# Tuning a nanobody against a helix-hairpin-helix protein

The target is a helix-hairpin-helix domain-containing protein from Thiomicrorhabdus.

Target sequence: MKSIRSLLTALALSILSFQAAASPVNVNTASVEEISSALKGIGPAKAQAISDFCQQKKCTTAEDLLQVKGIGEKTLAKISADLQFE

Starting nanobody, numbered sequentially along the chain: EVQVVESGGGLVQPGGSLRLSCAASGFDFSGSNKYVGWYRQAPGNQHERVAIILSEGITYYPDSVKGRFTISRDNAKNTGYLQMNSLKSEDTAVYYCATIERSDDGTLTYYWGQGTQVTVSS

Structure prediction before any mutation:
């Protein structure tokens, strides 16, 4: 009886942790660490490049990021759902 | 010497349709990092991107045309297309095709056509 209840509680906590990490990121205002953490496959170097580009020229659409080194069309397709601009 | 030539513009009534064509020479559509974009400019207005299609077929549209315009490409013919449905008077503009090459550093090189007039009027 106690082990089943403990298992269900652990599953609920794991699900909540996952959902909290899946929020879209505003690439115009977020820190480099926030960009890297929110965008799958985006390490610190690419996150820095995104931040630098969008600070120089406000990003308004996902395809704006094609102008960032290391962000080609396949990478863009993977991250597009997690991008915010406003 | 890249050349880009648009065709298919004309006069149409509101609610009508047009299909624009973009024929390119000296630019190979096959491969990666080769895109086609359609842009428009009305008198007294800034230019606006209305569609872009990437090398693997991913498309982007602004809200002003989403659901009404469809971009496509035929790599064997080096030709891009813009199908424009449910046309409105505010769609009246000169439409420009661009063929676009992205370098590894993210630099976009644009090759523009001369433009084709689209007029939506009753």

All structures and binding effects here are computed predictions, not experimental measurements.

## CDR2 and the target helices

The first mutant is E56K+Y60I. Binder Glu56 forms a salt bridge with target Lys74 but also lies against the like-charged Glu73, while binder Tyr60 rests on target Ala62, Glu63 and Leu76. In our computational screen, the pair is predicted to strengthen binding, and both replacements are carried forward.

Lys56 keeps the backbone hydrogen bond to target Glu73, and Ile60 meets target Leu76 and Ser80. Elsewhere, binder Tyr39 gains a hydrogen bond to target Glu63 and binder Ile58 reaches Glu73, while binder Arg49, Leu54 and Arg102 lose contacts with target Thr61, Leu66 and Val68, respectively. Relief of charge repulsion may help, but neither replacement can be credited alone.

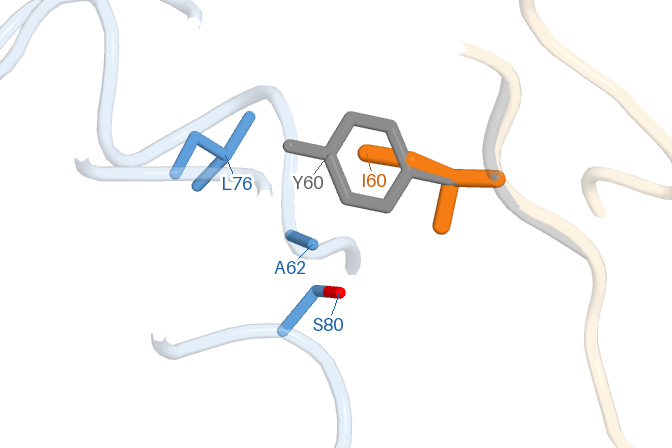
Y60I near target Ala62, Leu76 and Ser80, with the old binder laid onto the new pose (old side chain gray, new one orange, target residues blue). Throughout, dashed lines are the polar contacts of just the one model drawn; the text counts only contacts that most of the models share.

I60Q puts an amide where isoleucine touches target Leu76 and Ser80. Relative to the best design so far, it is likely very detrimental to binding. No reliable complex emerges, perhaps because a polar group is a poor partner for the hydrocarbon side chain of Leu76.

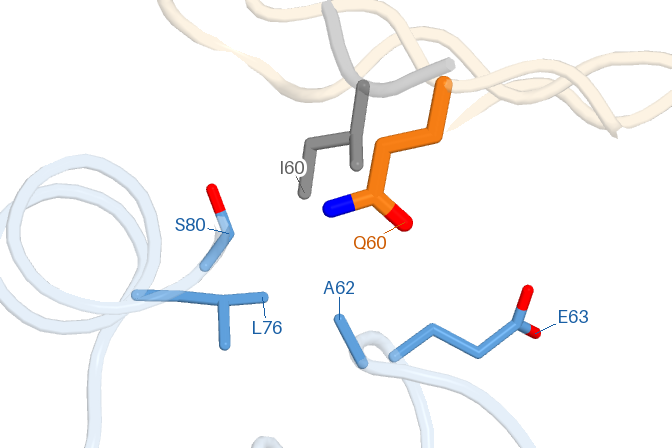
I60Q with target Ala62, Glu63, Leu76 and Ser80.

## CDR3 and target Leu66 and Gln67

Binder Leu108 lies against target Gln67. After L108D, the binder is expected to show a large loss in affinity relative to the best design so far. Its position on the target becomes uncertain. Aspartate is shorter than leucine and costly to remove from water, so it probably cannot supply the same packing.

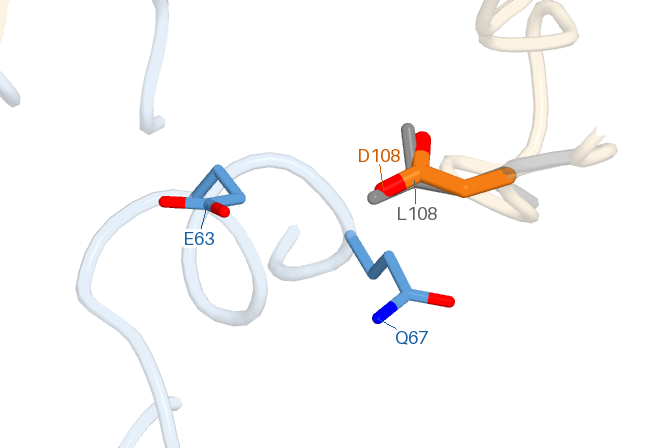
L108D laid onto the earlier pose, beside target Glu63 and Gln67.

In R102S+D105N, the original Arg102 rests on target Leu66 and hydrogen-bonds to its backbone, whereas Asp105 only grazes target Gln67. This form is predicted to perform far worse than the best design so far, and it cannot be placed with confidence. Serine may be too small to cover Leu66, although the charge lost at binder position 105 could also matter.

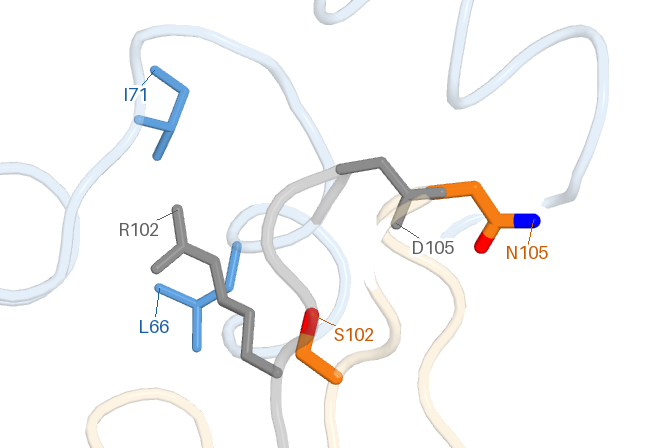
R102S+D105N with target Leu66 and Ile71.

R102L exchanges that same arginine, with its hold on target Leu66, for a nonpolar side chain. The computation predicts roughly unchanged binding, and Arg102 stays. Leu102 gives up the hydrogen bond but lies against both Leu66 and Gln67 of the target. This suggests that packing can compensate for a polar contact here, and that the positive charge is dispensable.

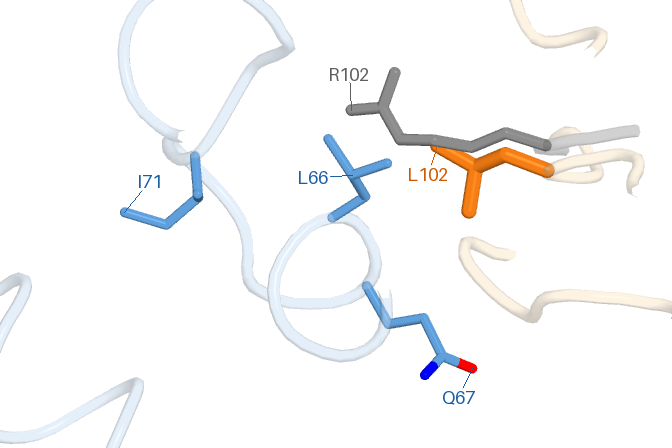
R102L with target Leu66, Gln67 and Ile71.

K56S+L108I alters both CDR2 and CDR3. Binder Lys56 touches target Glu73 and shares a backbone hydrogen bond with it, while Leu108 meets target Gln67. The pair is likely to be highly detrimental compared with the best design so far. No dependable arrangement is found. Serine's short reach or isoleucine's branching next to the backbone could be responsible, and this mutant cannot separate them.

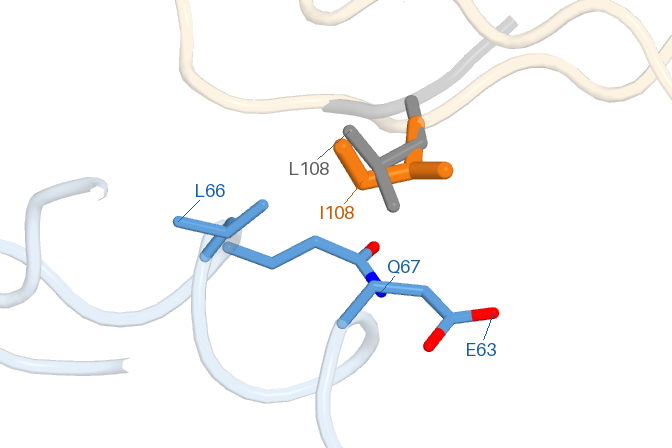
L108I with target Glu63, Leu66 and Gln67.

L108Q changes only the leucine beside target Gln67, making it polar but uncharged. After this replacement, modelled affinity falls far below that of the best design so far, leaving the contacts unresolved. Two glutamines could in principle hydrogen-bond, yet the result resembles that of aspartate. Losing leucine's nonpolar shape therefore seems a better explanation than charge alone.

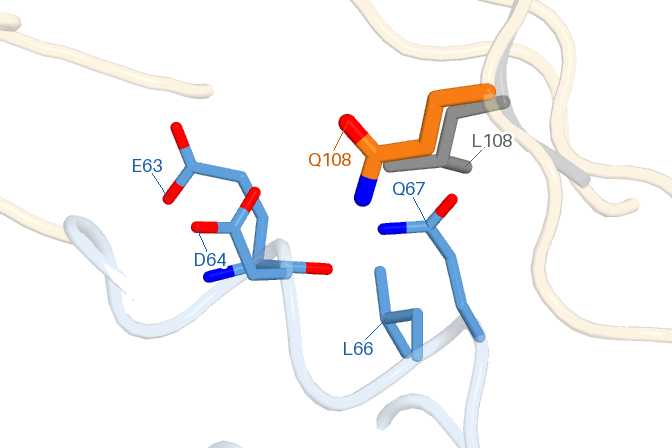
L108Q laid onto the earlier pose, near target Glu63, Asp64, Leu66 and Gln67.

R102D reverses the charge of the binder residue that holds target Leu66. Against the target, this form is predicted to perform worse than the best design so far. The binder adopts a different pose, in which Asp102 hydrogen-bonds to the backbone of target Glu73 and Lys74 and leans on Lys74. A short carboxylate can neither donate arginine's hydrogen bond nor pack like leucine, which may explain the move.

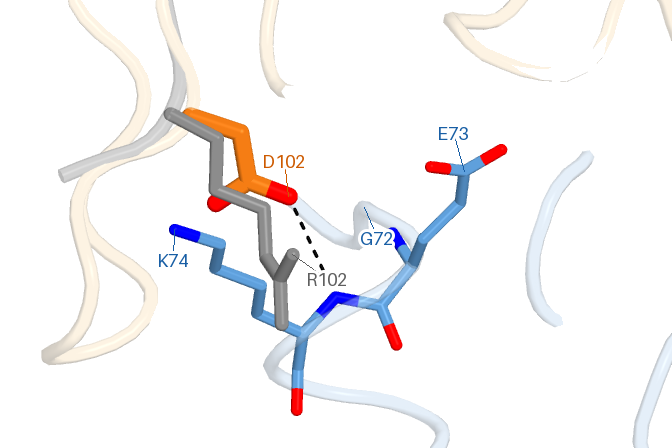
R102D with target Gly72, Glu73 and Lys74, the old binder laid onto the new pose.

## Around target Glu63 and Glu73

I52R places a positive charge where binder Ile52 presses against target Glu63. In the screen, it is predicted to weaken binding greatly, and no clear binding mode results. A salt bridge looks possible on paper, but Glu63 already pairs with binder Arg49. Another arginine may crowd the site and repel the first.

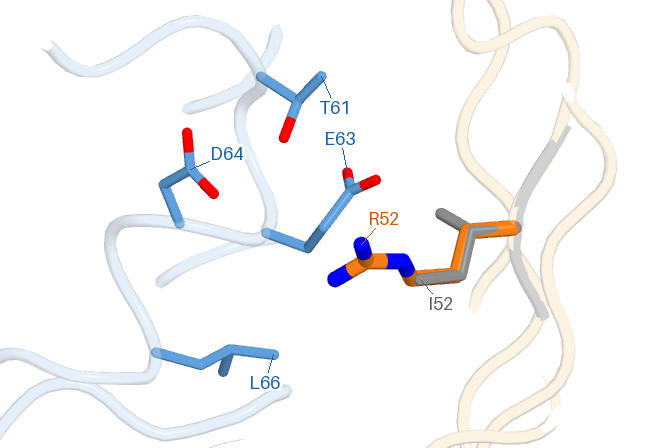
I52R laid onto the earlier pose, near target Thr61, Glu63, Asp64 and Leu66.

I52N offers target Glu63 a small, neutral hydrogen-bond donor in place of the isoleucine. Relative to the best design so far, it is likely to harm binding severely. The complex is too uncertain to read contacts from. Glutamate has methylene groups as well as a charged tip, and isoleucine's fit against it may matter more than an extra polar partner.

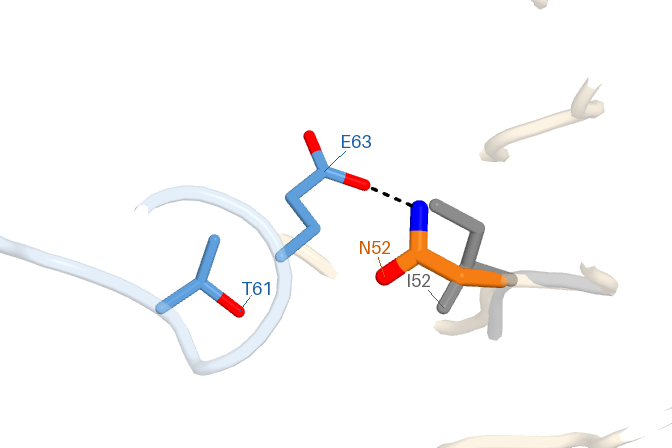
I52N with target Thr61 and Glu63.

Binder Leu54 sits against target Glu73, and L54V shortens it by one carbon. The binder is then expected to lose much of the affinity of the best design so far. It finds no trustworthy placement. Valine is still hydrophobic, so reduced reach or altered branching is the more plausible cause.

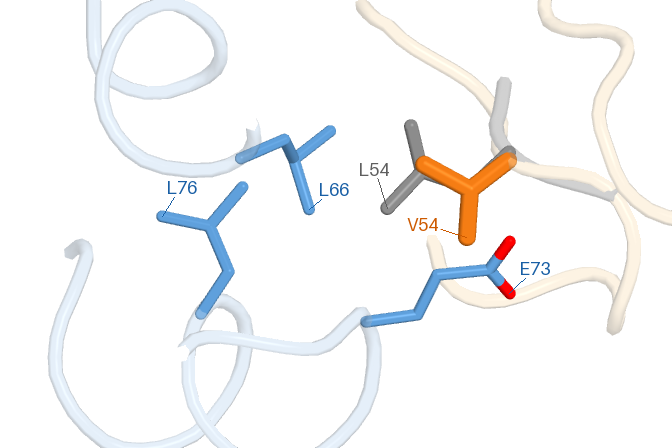
L54V with target Leu66, Glu73 and Leu76.

L54G takes the side chain facing target Glu73 away altogether. In the model, this form performs far worse than the best design so far, again without a well-defined complex. Glycine probably leaves a gap and loosens the loop. Together with valine, it points to a need for leucine's full length.

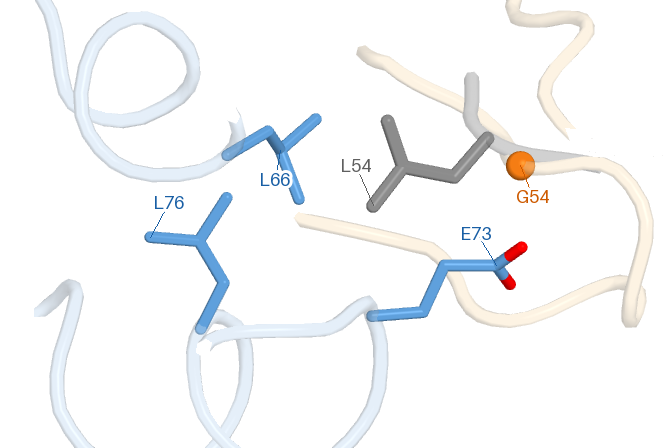
L54G with target Leu66, Glu73 and Leu76.

Y35W+K56Y enlarges binder Tyr35, a CDR1 residue touching target Leu66 and Glu73, and puts a ring in place of Lys56, which also meets Glu73. Our screen predicts much weaker binding, with no convincing pose. The added bulk may not fit around Glu73, though either replacement could account for the result.

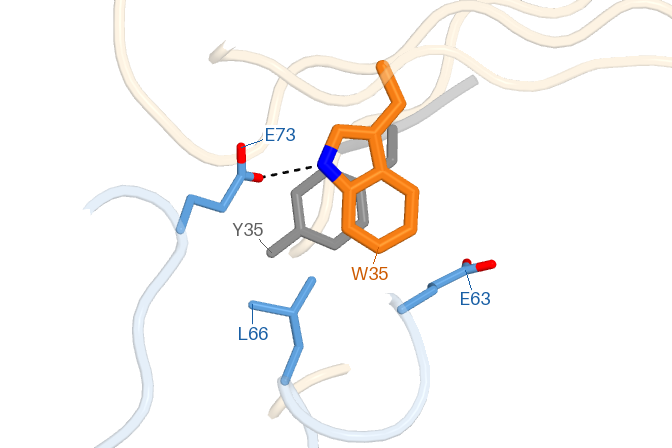
Y35W with target Glu63, Leu66 and Glu73.

## The contact with target Leu76

I60L moves the branch point of the side chain touching target Leu76 and Ser80, keeping its size and nonpolar character. Relative to the best design so far, it is likely beneficial for binding, and it is carried forward with E56K. Leu60 still contacts Leu76 but no longer Ser80, so the contacts alone do not explain the gain. Leucine may simply sit more comfortably there.

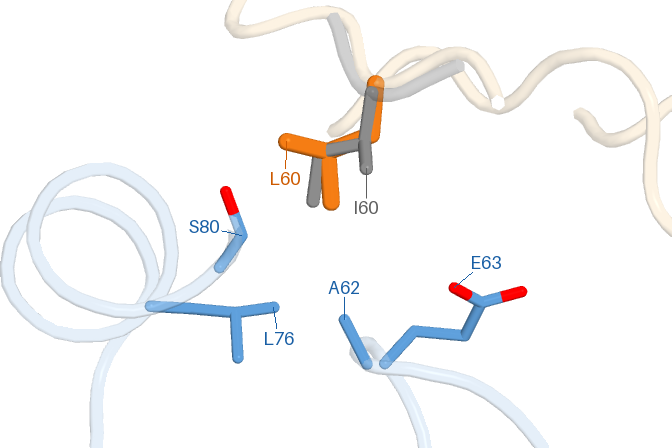
I60L with target Ala62, Glu63, Leu76 and Ser80.

## The loop beside target Gln67

In the updated design, binder Gly106 just brushes target Leu66 and Gln67, while Leu108 rests on Gln67 and shares a backbone hydrogen bond with it. After G106T+L108G, the binder is expected to show a steep drop in affinity from the best design so far. Its contacts cannot be assigned reliably. Removing the leucine is a plausible cause, given the earlier mutants at 108, but threonine may contribute.

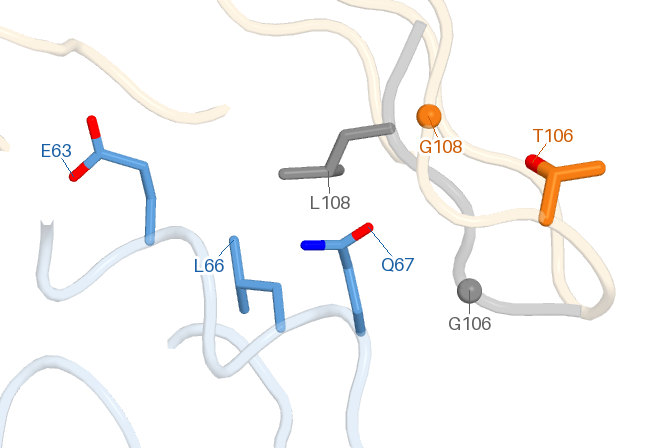
G106T+L108G laid onto the earlier pose, near target Glu63, Leu66 and Gln67.

G106S gives that glycine, at the edge of target Leu66 and Gln67, a small polar side chain. This form is predicted to perform better than the best design so far, and the replacement is kept. Ser106 now makes a real packing contact with Gln67. It probably fills a little unused space, and it may also steady the loop, since serine allows fewer backbone conformations than glycine.

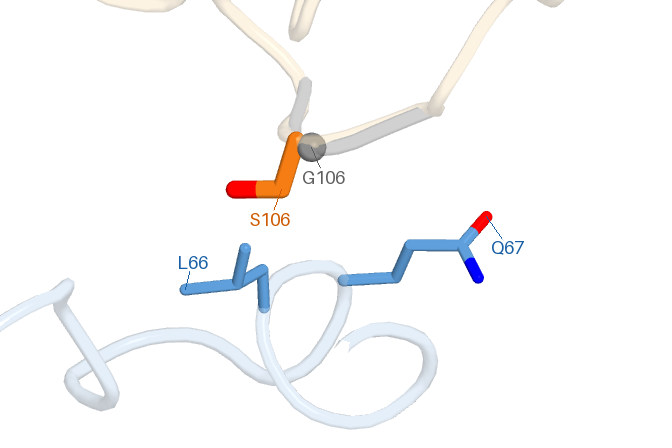
G106S with target Leu66 and Gln67.

## Binder position 52 and target Glu63

I52H brings an imidazole ring to the spot where isoleucine meets target Glu63. In the screen, it is predicted to weaken binding sharply compared with the best design so far. No credible complex is obtained. Although histidine can hydrogen-bond to glutamate, its flat ring probably fits poorly in the space that isoleucine fills.

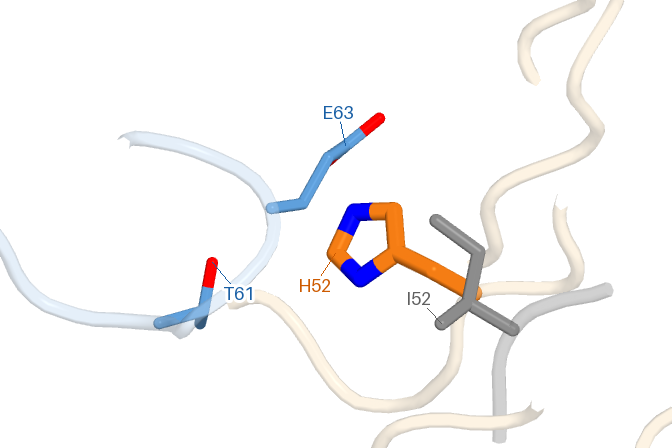
I52H with target Thr61 and Glu63.

I52L swaps the isoleucine against target Glu63 for its isomer. Relative to the best design so far, this is likely very detrimental to binding. Leu52 still touches Glu63, but binder Arg49 loses its packing against that residue. The shifted branch may disturb this neighbour, although so small a change in contacts only partly explains so large an effect.

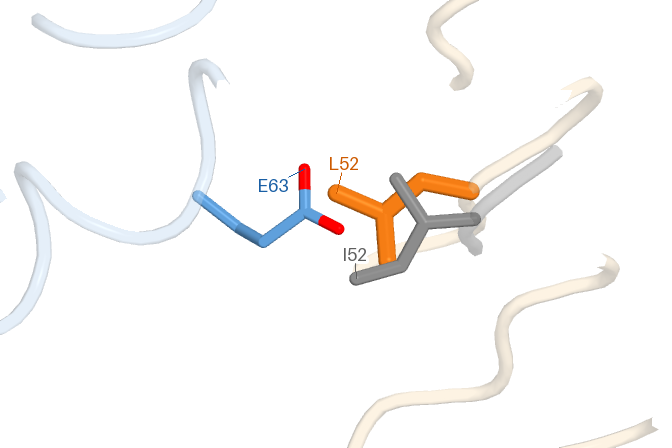
I52L with target Glu63.

## What this target wants from a binder

The best design overall is E56K+Y60L+G106S. It is predicted to bind far better than the starting nanobody, with moderate confidence in the modelled interface.

Final sequence: EVQVVESGGGLVQPGGSLRLSCAASGFDFSGSNKYVGWYRQAPGNQHERVAIILSKGITLYPDSVKGRFTISRDNAKNTGYLQMNSLKSEDTAVYYCATIERSDDSTLTYYWGQGTQVTVSS

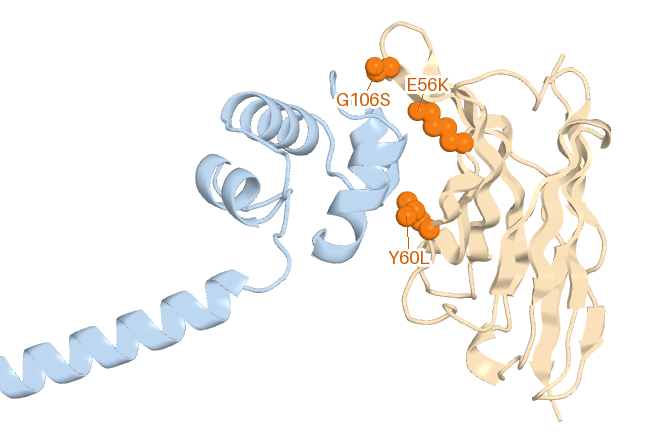
The final complex, with the target pale blue, the binder pale orange and the side chains changed by E56K+Y60L+G106S as orange spheres.

Around target Glu63, the predictions favor polar partners backed by closely fitted packing. Binder framework residues Tyr39 and Arg49 supply hydrogen bonding and a salt bridge, though neither is varied here. Binder position 52 favors isoleucine over arginine, asparagine, histidine and even leucine.

Target Glu73 is surrounded by binder Leu54, Ser55, Lys56 and Ile58. The predictions favor a full-length leucine at 54. Lysine appears to suit 56, but every replacement there comes paired with another, so that preference is tentative. Facing target Leu76, binder position 60 favors an aliphatic side chain, with leucine ahead of isoleucine and glutamine far behind.

Target Leu66 is covered by binder Tyr35 and Arg102, and leucine serves about as well at 102, whereas aspartate does not. Beside target Gln67, the predictions favor a small serine at binder position 106 and the original leucine at 108.

The changes to avoid are those that shorten the fitted aliphatic side chains or make them polar, even when the target residue opposite is itself polar or charged. Isomers also need to be judged site by site, since exchanging isoleucine for leucine raises predicted affinity at binder position 60 and greatly lowers it at 52.